# Shaping an antibody to an acidic helical site

The site on this cyclic nucleotide-binding domain-containing protein from Myxococcia poses a problem of charge. One helix is crowded with aspartates and glutamates, while a neighbouring helical stretch mixes another aspartate with arginines and a tyrosine. An antibody that covers these carboxylates displaces their water and has to offer hydrogen bonds or positive charges in return.

Target sequence: MSAPEAPDLKRFALLAELGDEERDLVADLLERVDLDEGEQLFAEGQEADGLVLVERGSLELTSGRAGPLGRASAGDVLGTISLVAVGPREATAVAREEARLWLLSRESFRRLAYDAPRAACRILEAALADFAGAVREELDRFGKPRSRA

Starting antibody Fv: VH: EVQLQESGPSLVKPSQTLSLTCSVTGDSISVSSWSWIRKFPGNKLEYMGYINFAGNTLYHPSLKSRISITRDTSKNQYYLQLNSVTTEDTATYYCASRALRVWGAGTTVTVSS VL: DIVLTQSPATLSVTPGDSVSLSCRASQSISTKLHWYQQKSHESPRLLIKYANKLESGIPSRFSGSGSGTDFTLSINSVETEDFGMYFCQQSYDKLFTFGGGTKLEIK

The predicted pose of the binder on its target:
């Protein structure tokens, strides 16, 4: 049977620096989703609604355009951009094994920002840091050093 | 460490307004939400409402016509006003953090002629 | 409103006994149920968050269980400092509610 029902939020880098009060307010707004192996969490093109915390198990990510995109494992977070931006899921996510996930919808994030703005700000800061890191990594792959004219 | 302390009168006459202050130390009230709770004689607890970082409030429906929660961020204080009190408003009043992890010491208010 | 019903209202025990306190919700609240202790002339003290997560500094003789509508606080081998009031509280809805309380008293 499943371990304790409360989410272990300290394991997520996005939430680790929050205080206990703030993590409680986040936990109040999470929806639990349990998936069996092979179950689909969402499909590519489906409207994204918030972020996904992977507490246990793993998800395989694929795209019809790009093919396999990798795996999200315990401790990973998906879809942080969809907290603030409307848009489609960029990939299909399917459970590789039994998984426990926590969903924070865009509506719930607005509630969090209303009730606990410091927690919301730290979540956004963490999401921005991850996004900035990804952008810098891509720029390094294209931006080889060259002579200045 | 966050600490909360209630202050205000211990006796209020029926039909008057009950006014209480919660003084907060150890954190800024402008970045979080803050609650008022009361405990009646007989040990029943009632969540009265809260005020958020922007000054917006949520109130218990039974109190909505009589309650006001406000704040002064420059003093790091927030306030409870309860209008038109009756003897049924006699209680110990607590301020607390939104998740109810931190509570003030409580202040007992008696409503009596 | 989500109504929390605690039972029994009073529980008289001898130190060393083990006890269980019940909290029942009027609708499913998942695991968003928390337990507080309040001794005479003190503020409520948080014991357990989210049904079974014991708070730091709380003795391990306290434990919690349950989900959905039925929740239990257990005290294994009650000590004299444990006597007082116990309350459950839900955070499933933005309007928090409390149970009516259980008084734990010495027999």

All structures here are computed, and each rise or fall in binding is a prediction that no experiment has checked. Residues are numbered sequentially along each chain, not by an antibody scheme. Antibody residues are labelled heavy or light, and the rest belong to the target.

At the start, heavy CDR3 meets the target's Asp20, Glu21, Asp24 and Leu25, the light chain gathers around Asp24 and Asp28, and heavy CDR1 and CDR2 cover Tyr114, Asp115, Pro117 and Arg118. Each mutant is compared with the baseline, the best design up to that point.

Mutant 1. The swaps are heavy Ser97 to Asn and heavy Leu100 to Tyr, both in CDR3. The serine hydrogen-bonds to the target's Glu21, which the leucine only grazes. Predicted binding is greatly reduced, and no reliable model of the complex emerges. Asparagine can also donate a hydrogen bond, but its different reach may not suit this carboxylate. The tyrosine could equally be responsible.

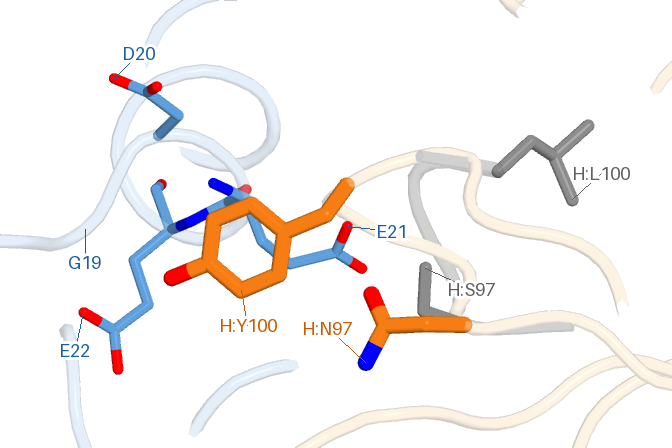
Heavy Ser97 to Asn and Leu100 to Tyr are laid onto the baseline pose near Gly19 to Glu22, with old side chains gray, new ones orange and target residues blue. Only one of the repeated predictions is pictured each time, with dashes for its possible hydrogen bonds; only those that persist from model to model count as bonds in the text.

Mutant 2. Heavy Val31 to Glu replaces a CDR1 residue resting against the target's Arg118, and light Ser91 to His replaces a CDR3 hydroxyl bonded to Asp28. The mutant scores far below the baseline and has no trustworthy pose. Glutamate beside arginine looks attractive on paper, but any benefit is not evident here. One possibility is that histidine is too bulky for the serine's place.

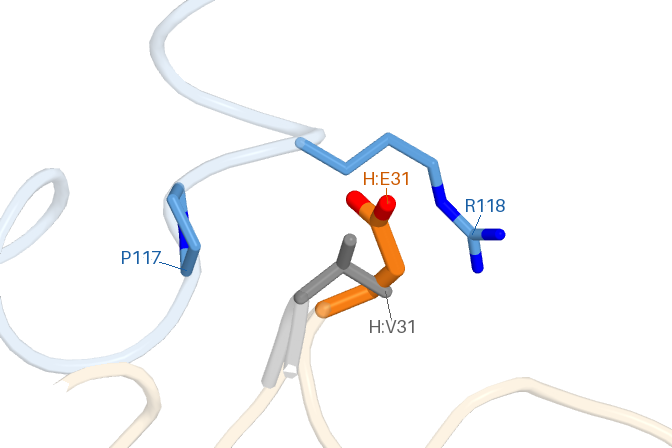
Heavy Val31 to Glu is shown with the target's Pro117 and Arg118.

Mutant 3. This mutant combines heavy Asn52 to Gln with light Ser91 to Tyr. The asparagine, in CDR2, lies against the target's Tyr114 and bonds to its backbone, while the serine bonds to Asp28. The pair is predicted to be very damaging, leaving the binding mode uncertain. Both swaps keep a polar group but move it outward, which may spoil hydrogen bonds made at short range.

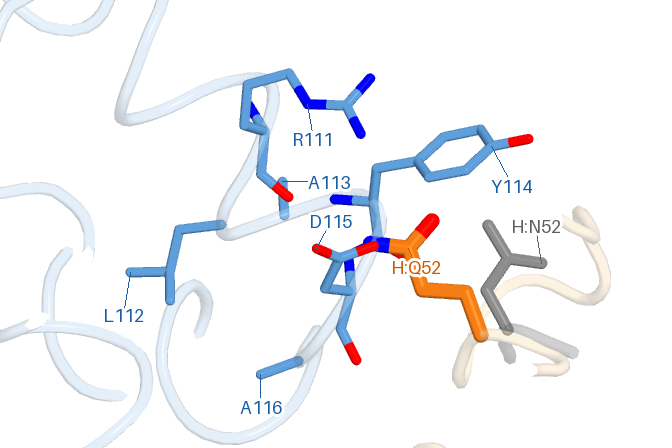
Heavy Asn52 to Gln is overlaid on the baseline pose beside target residues Arg111 to Ala116.

Mutant 4. Next come heavy Ser33 to Arg and heavy Ala99 to Asn. Ser33 touches the target's Asp115 and bonds to its backbone. Ala99 nestles against Glu21 and Leu25 and bonds to Glu21 through its own backbone. Predicted binding falls sharply, with no dependable pose. Arginine complements the site's charge, but both original residues are small and close to the target, so crowding is a plausible cause.

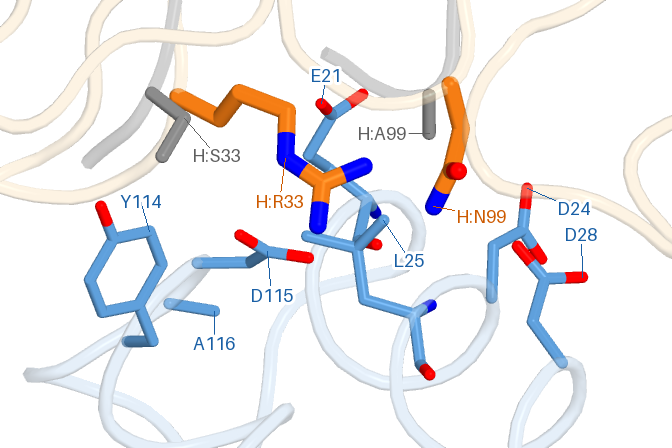
Heavy Ser33 to Arg and Ala99 to Asn are placed on the baseline pose near the target's Glu21, Asp24, Leu25 and Asp115.

Mutant 5. Heavy Ser32 to Gly is paired with light His34 to Tyr. The serine just brushes the target's Asp115 and Pro117, and the histidine just brushes Asp28. The result scores far below the baseline and cannot be placed with confidence. Such faint contacts do not explain the loss, although glycine might loosen its loop or tyrosine might crowd its neighbours.

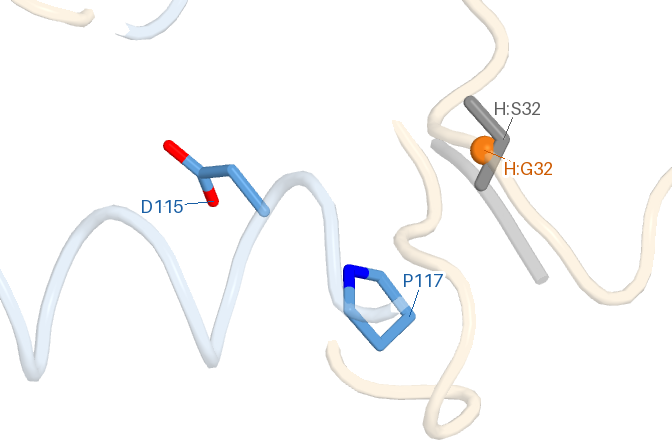
Heavy Ser32 to Gly is laid onto the baseline pose by the target's Asp115 and Pro117.

Mutant 6. The swaps are heavy Val31 to Arg, where valine leans on the target's Arg118, and heavy Ala99 to Phe, where alanine fits against Glu21 and Leu25. Predicted binding is much reduced, and no convincing complex forms. A phenyl ring may not fit where a methyl group sat, though the new arginine could also contribute.

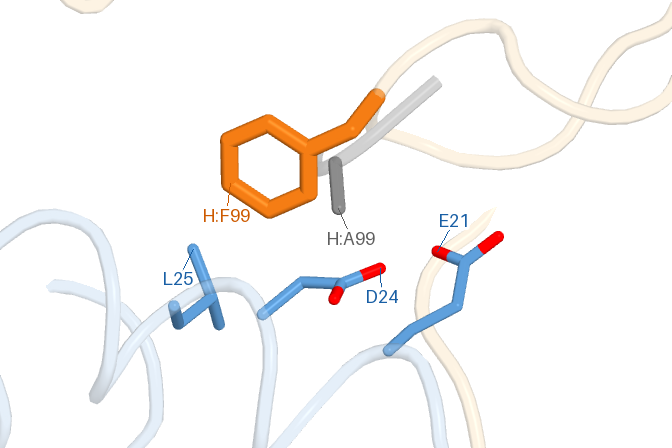
Heavy Ala99 to Phe is shown with the target's Glu21, Asp24 and Leu25.

Mutant 7. Heavy Ser30 to Glu changes a CDR1 residue with no lasting target contact, and light Lys94 to Gln changes a CDR3 residue that skims the target's Arg111. Predicted binding is improved, and both swaps enter the baseline. Gln94 now lies against Arg111, while Glu30 only grazes Pro117. Heavy Asn52 moves its hydrogen bond from Tyr114 to Asp115, and heavy Ser33 gains a backbone-to-backbone bond with Asp115. Heavy Arg98 loses its salt bridge to Asp115, and heavy Phe53 its packing on Tyr114. Removing a positive charge beside Arg111 may relieve repulsion, but neither swap is tested alone.

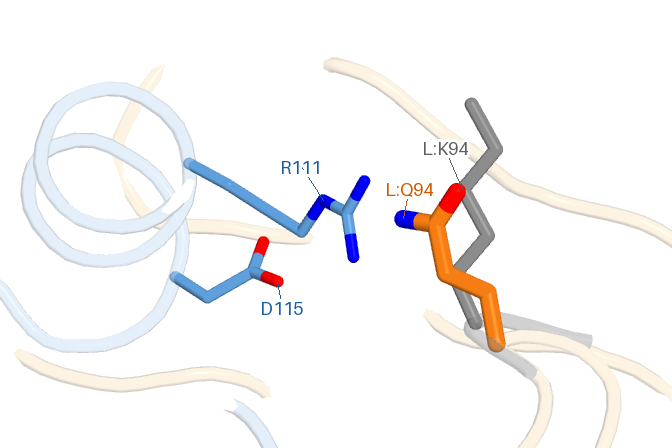
Light Lys94 to Gln is shown with the target's Arg111 and Asp115.

Mutant 8. Heavy Ala99 to Arg comes with heavy Leu100 to Asn. In this baseline the alanine sits against the target's Glu21 and Asp24, keeping its backbone bond to Glu21, and the leucine hardly reaches Glu21. The combination is predicted to be highly damaging and yields no reliable pose. Acidic neighbours ought to welcome arginine, so lack of room at position 99, or a disturbed loop, seems a likelier cause than charge.

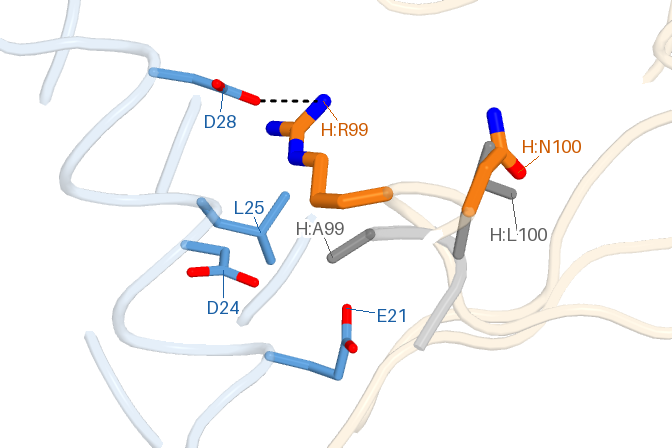
Heavy Ala99 to Arg and Leu100 to Asn are shown near the target's Glu21, Asp24, Leu25 and Asp28.

Mutant 9. Heavy Ser97 to Gly and heavy Ala99 to Leu alter residues that bond to the target's Glu21, through side chain and backbone respectively. The mutant scores far below the baseline, with its placement unresolved. Glycine has no hydroxyl to offer the carboxylate, and leucine may push the loop away from it.

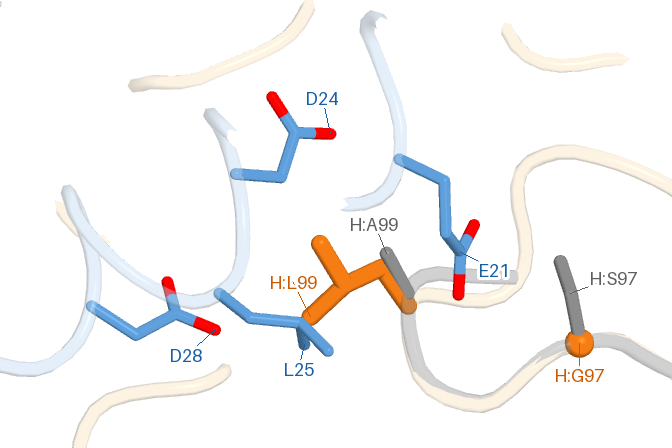
Heavy Ser97 to Gly and Ala99 to Leu are overlaid on the baseline pose near the target's Glu21, Asp24, Leu25 and Asp28.

Mutant 10. The swaps are heavy Asn52 to Ser and light Tyr50 to Phe. Asn52 touches the target's Tyr114 and Asp115 and bonds to the latter. Tyr50, in light CDR2, covers Ala6, Asp24 and Ala27 and bonds to Asp28 and the Asp24 backbone. Predicted binding drops steeply. Ser52 retains only the Tyr114 contact, and Phe50 keeps the ring packing without the hydrogen bonds. Heavy Phe53 also loses a backbone bond to Tyr114. The likely lesson is that covering these aspartates without bonding to them is costly.

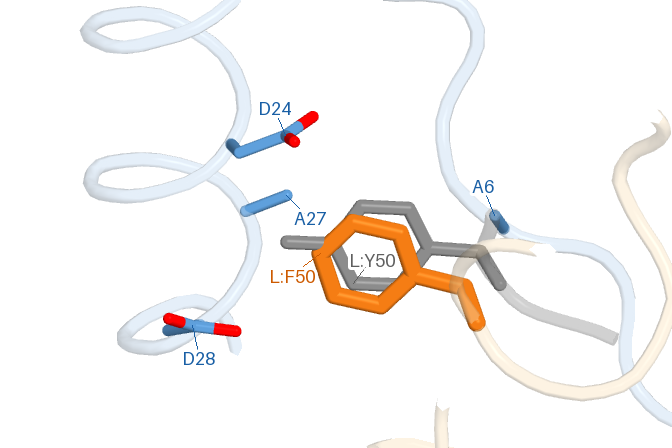
Light Tyr50 to Phe is shown with the target's Ala6, Asp24, Ala27 and Asp28.

Mutant 11. Heavy Val31 to Pro is combined with light Leu33 to Thr. The valine rests on the target's Arg118, and the leucine has no regular target contact. The pair is predicted to be advantageous and is carried into the baseline. Pro31 lies against Glu21, and heavy Glu30 now bonds to the backbone of Gly19 and Glu22, despite the nearby negative charge of Glu22. Heavy Asp27 gives up its salt bridge to Arg118, and heavy Ser33 its backbone-to-backbone bond with Asp115. Proline may hold CDR1 in a shape that faces the acidic helix. Thr33 stays off the target, but an indirect contribution cannot be excluded.

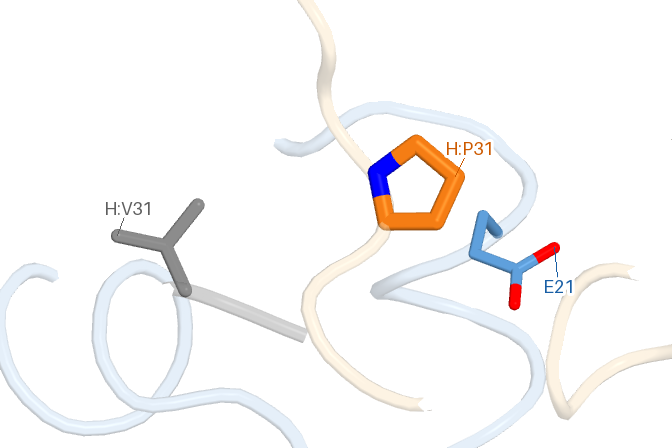
Heavy Val31 to Pro is shown by the target's Glu21, with the previous antibody laid onto the new pose.

Mutant 12. Here the swaps are heavy Leu100 to Val and light Lys32 to Arg. The leucine grazes the target's Glu21, and the lysine, in CDR1, lies against Asp28 and bonds to the backbone of Asp28 and Leu30. The mutant scores far below the baseline. Val100 still grazes Glu21, and Arg32 keeps the lysine's bonds and adds one to the Ala27 backbone. Heavy Arg98 regains its salt bridge to Asp115, but heavy Asn52 loses Asp115 and heavy Glu30 its bond to Glu22. The local contacts do not explain so large a fall, and the distant losses may matter more.

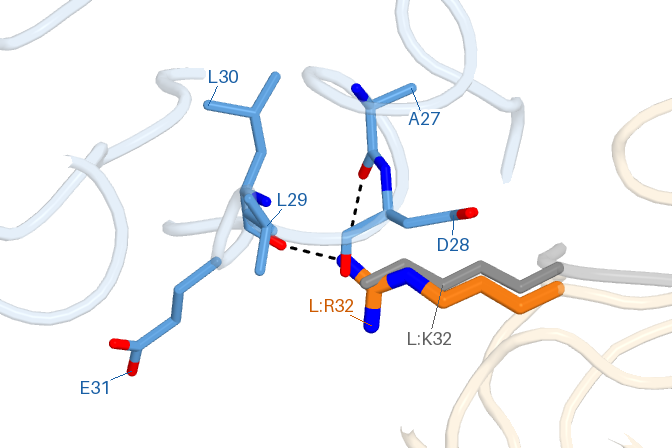
Light Lys32 to Arg is shown with target residues Ala27 to Glu31.

Mutant 13. Heavy Tyr50 to Phe affects a CDR2 residue that touches and bonds to the target's Asp115. Light Lys32 to Ile affects the residue bonded to the backbone of Asp28 and Leu30. Predicted binding is severely reduced, and no pose is dependable. Both swaps remove a hydrogen-bond donor, probably leaving target oxygens without partners.

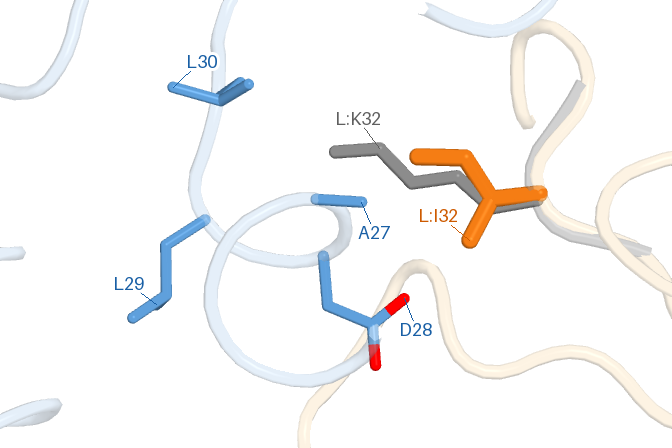
Light Lys32 to Ile is placed on the baseline pose beside target residues Ala27 to Leu30.

Mutant 14. The swaps are heavy Pro31 to Glu, at the contact with the target's Glu21, and light Lys32 to Pro, at the bonds to Asp28 and Leu30. They are predicted to be very damaging, with no credible complex. Glutamate could be repelled by the acidic helix, while proline cannot supply the lysine's bonds and may distort light CDR1.

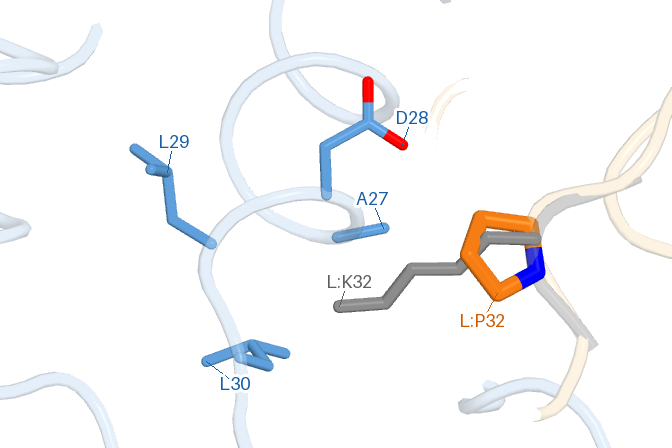
Light Lys32 to Pro is laid onto the baseline pose beside target residues Ala27 to Leu30.

Mutant 15. Heavy Phe53 to Tyr accompanies heavy Ala99 to Leu. Phe53 rests on the target's Pro117 and makes a backbone-to-backbone bond with Tyr114, while Ala99 fits against Glu21 and Asp24. The mutant scores far below the baseline and lacks a settled pose. Every mutant that enlarges Ala99 has fared this way, which suggests a tight space, though each carries a second swap.

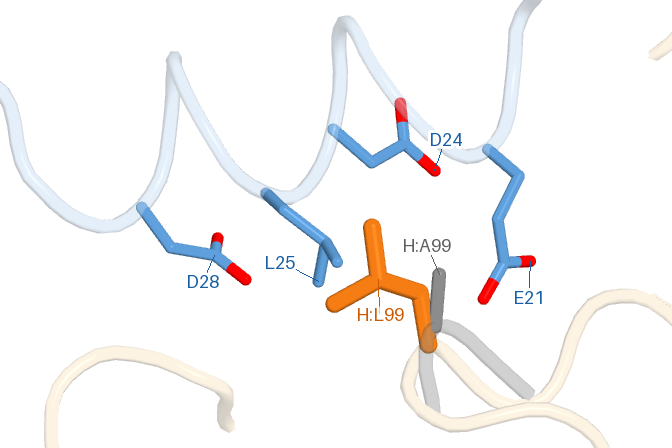
Heavy Ala99 to Leu is overlaid on the baseline pose near the target's Glu21, Asp24, Leu25 and Asp28.

Mutant 16. Heavy Glu30 to Gln is paired with light Tyr50 to Arg. Glu30 bonds to the backbone of the target's Gly19 and Glu22, and Tyr50 spans Ala6, Asp24, Ala27 and Asp28, bonding to both aspartates. Predicted binding is greatly reduced, and the antibody shifts. Arg50 forms salt bridges with Asp24 and Asp28 but leaves Ala6, and Gln30 bonds to Arg118 instead. Heavy Pro31 loses Glu21, heavy Asn52 loses Asp115, and heavy Arg98 regains Asp115 but nears the like-charged Arg111. The new salt bridges apparently cannot make up for the disrupted fit.

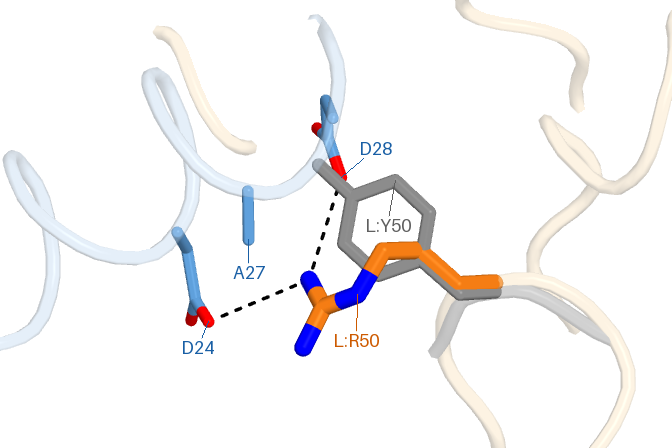
Light Tyr50 to Arg is shown with the target's Asp24, Ala27 and Asp28, with the baseline antibody laid onto the new pose.

The best design overall is mutant 11, which carries heavy Ser30 to Glu, heavy Val31 to Pro, light Leu33 to Thr and light Lys94 to Gln. Its predicted binding is far better than that of the starting antibody, and its interface is modelled with confidence.

Final antibody Fv: VH: EVQLQESGPSLVKPSQTLSLTCSVTGDSIEPSSWSWIRKFPGNKLEYMGYINFAGNTLYHPSLKSRISITRDTSKNQYYLQLNSVTTEDTATYYCASRALRVWGAGTTVTVSS VL: DIVLTQSPATLSVTPGDSVSLSCRASQSISTKTHWYQQKSHESPRLLIKYANKLESGIPSRFSGSGSGTDFTLSINSVETEDFGMYFCQQSYDQLFTFGGGTKLEIK

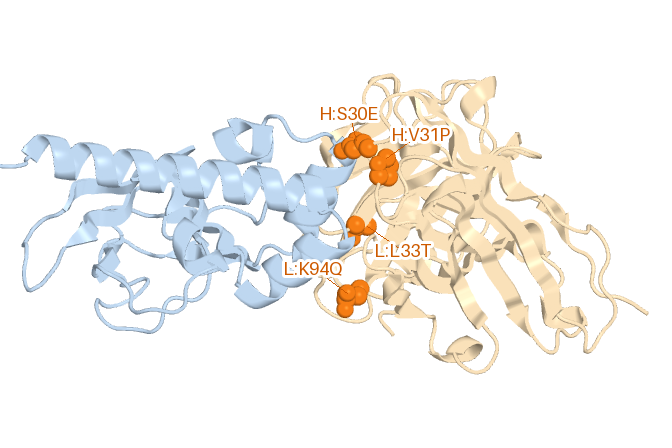
The final complex is shown with the target pale blue, the antibody pale orange and the side chains that differ from the start as orange spheres.

The predictions favor well-placed hydrogen-bond donors around the target's carboxylates. Glu21 is met by the hydroxyl of heavy Ser97 and the backbone of heavy Arg98 and Ala99, with a small side chain at position 99. Asp20 and Asp24 take positive charge from heavy Arg101, joined at Asp24 by light Lys49. Around Asp28, the favored set is a ring with a hydroxyl at light 50, serine at light 91 and lysine at light 32. Asp115 is served by heavy Ser33, Tyr50 and Asn52, with heavy Phe53 covering Pro117.

The predicted gains come with changes at the margins: glutamate and proline at heavy 30 and 31 facing the start of the acidic helix, neutral glutamine at light 94 beside Arg111, and threonine at light 33, away from the target. Because all swaps come in pairs, the individual preferences remain inferences. Taken together, the predictions argue against enlarging the small central residues, stripping donors from those that meet the aspartates, and adding arginine simply because the surface is acidic.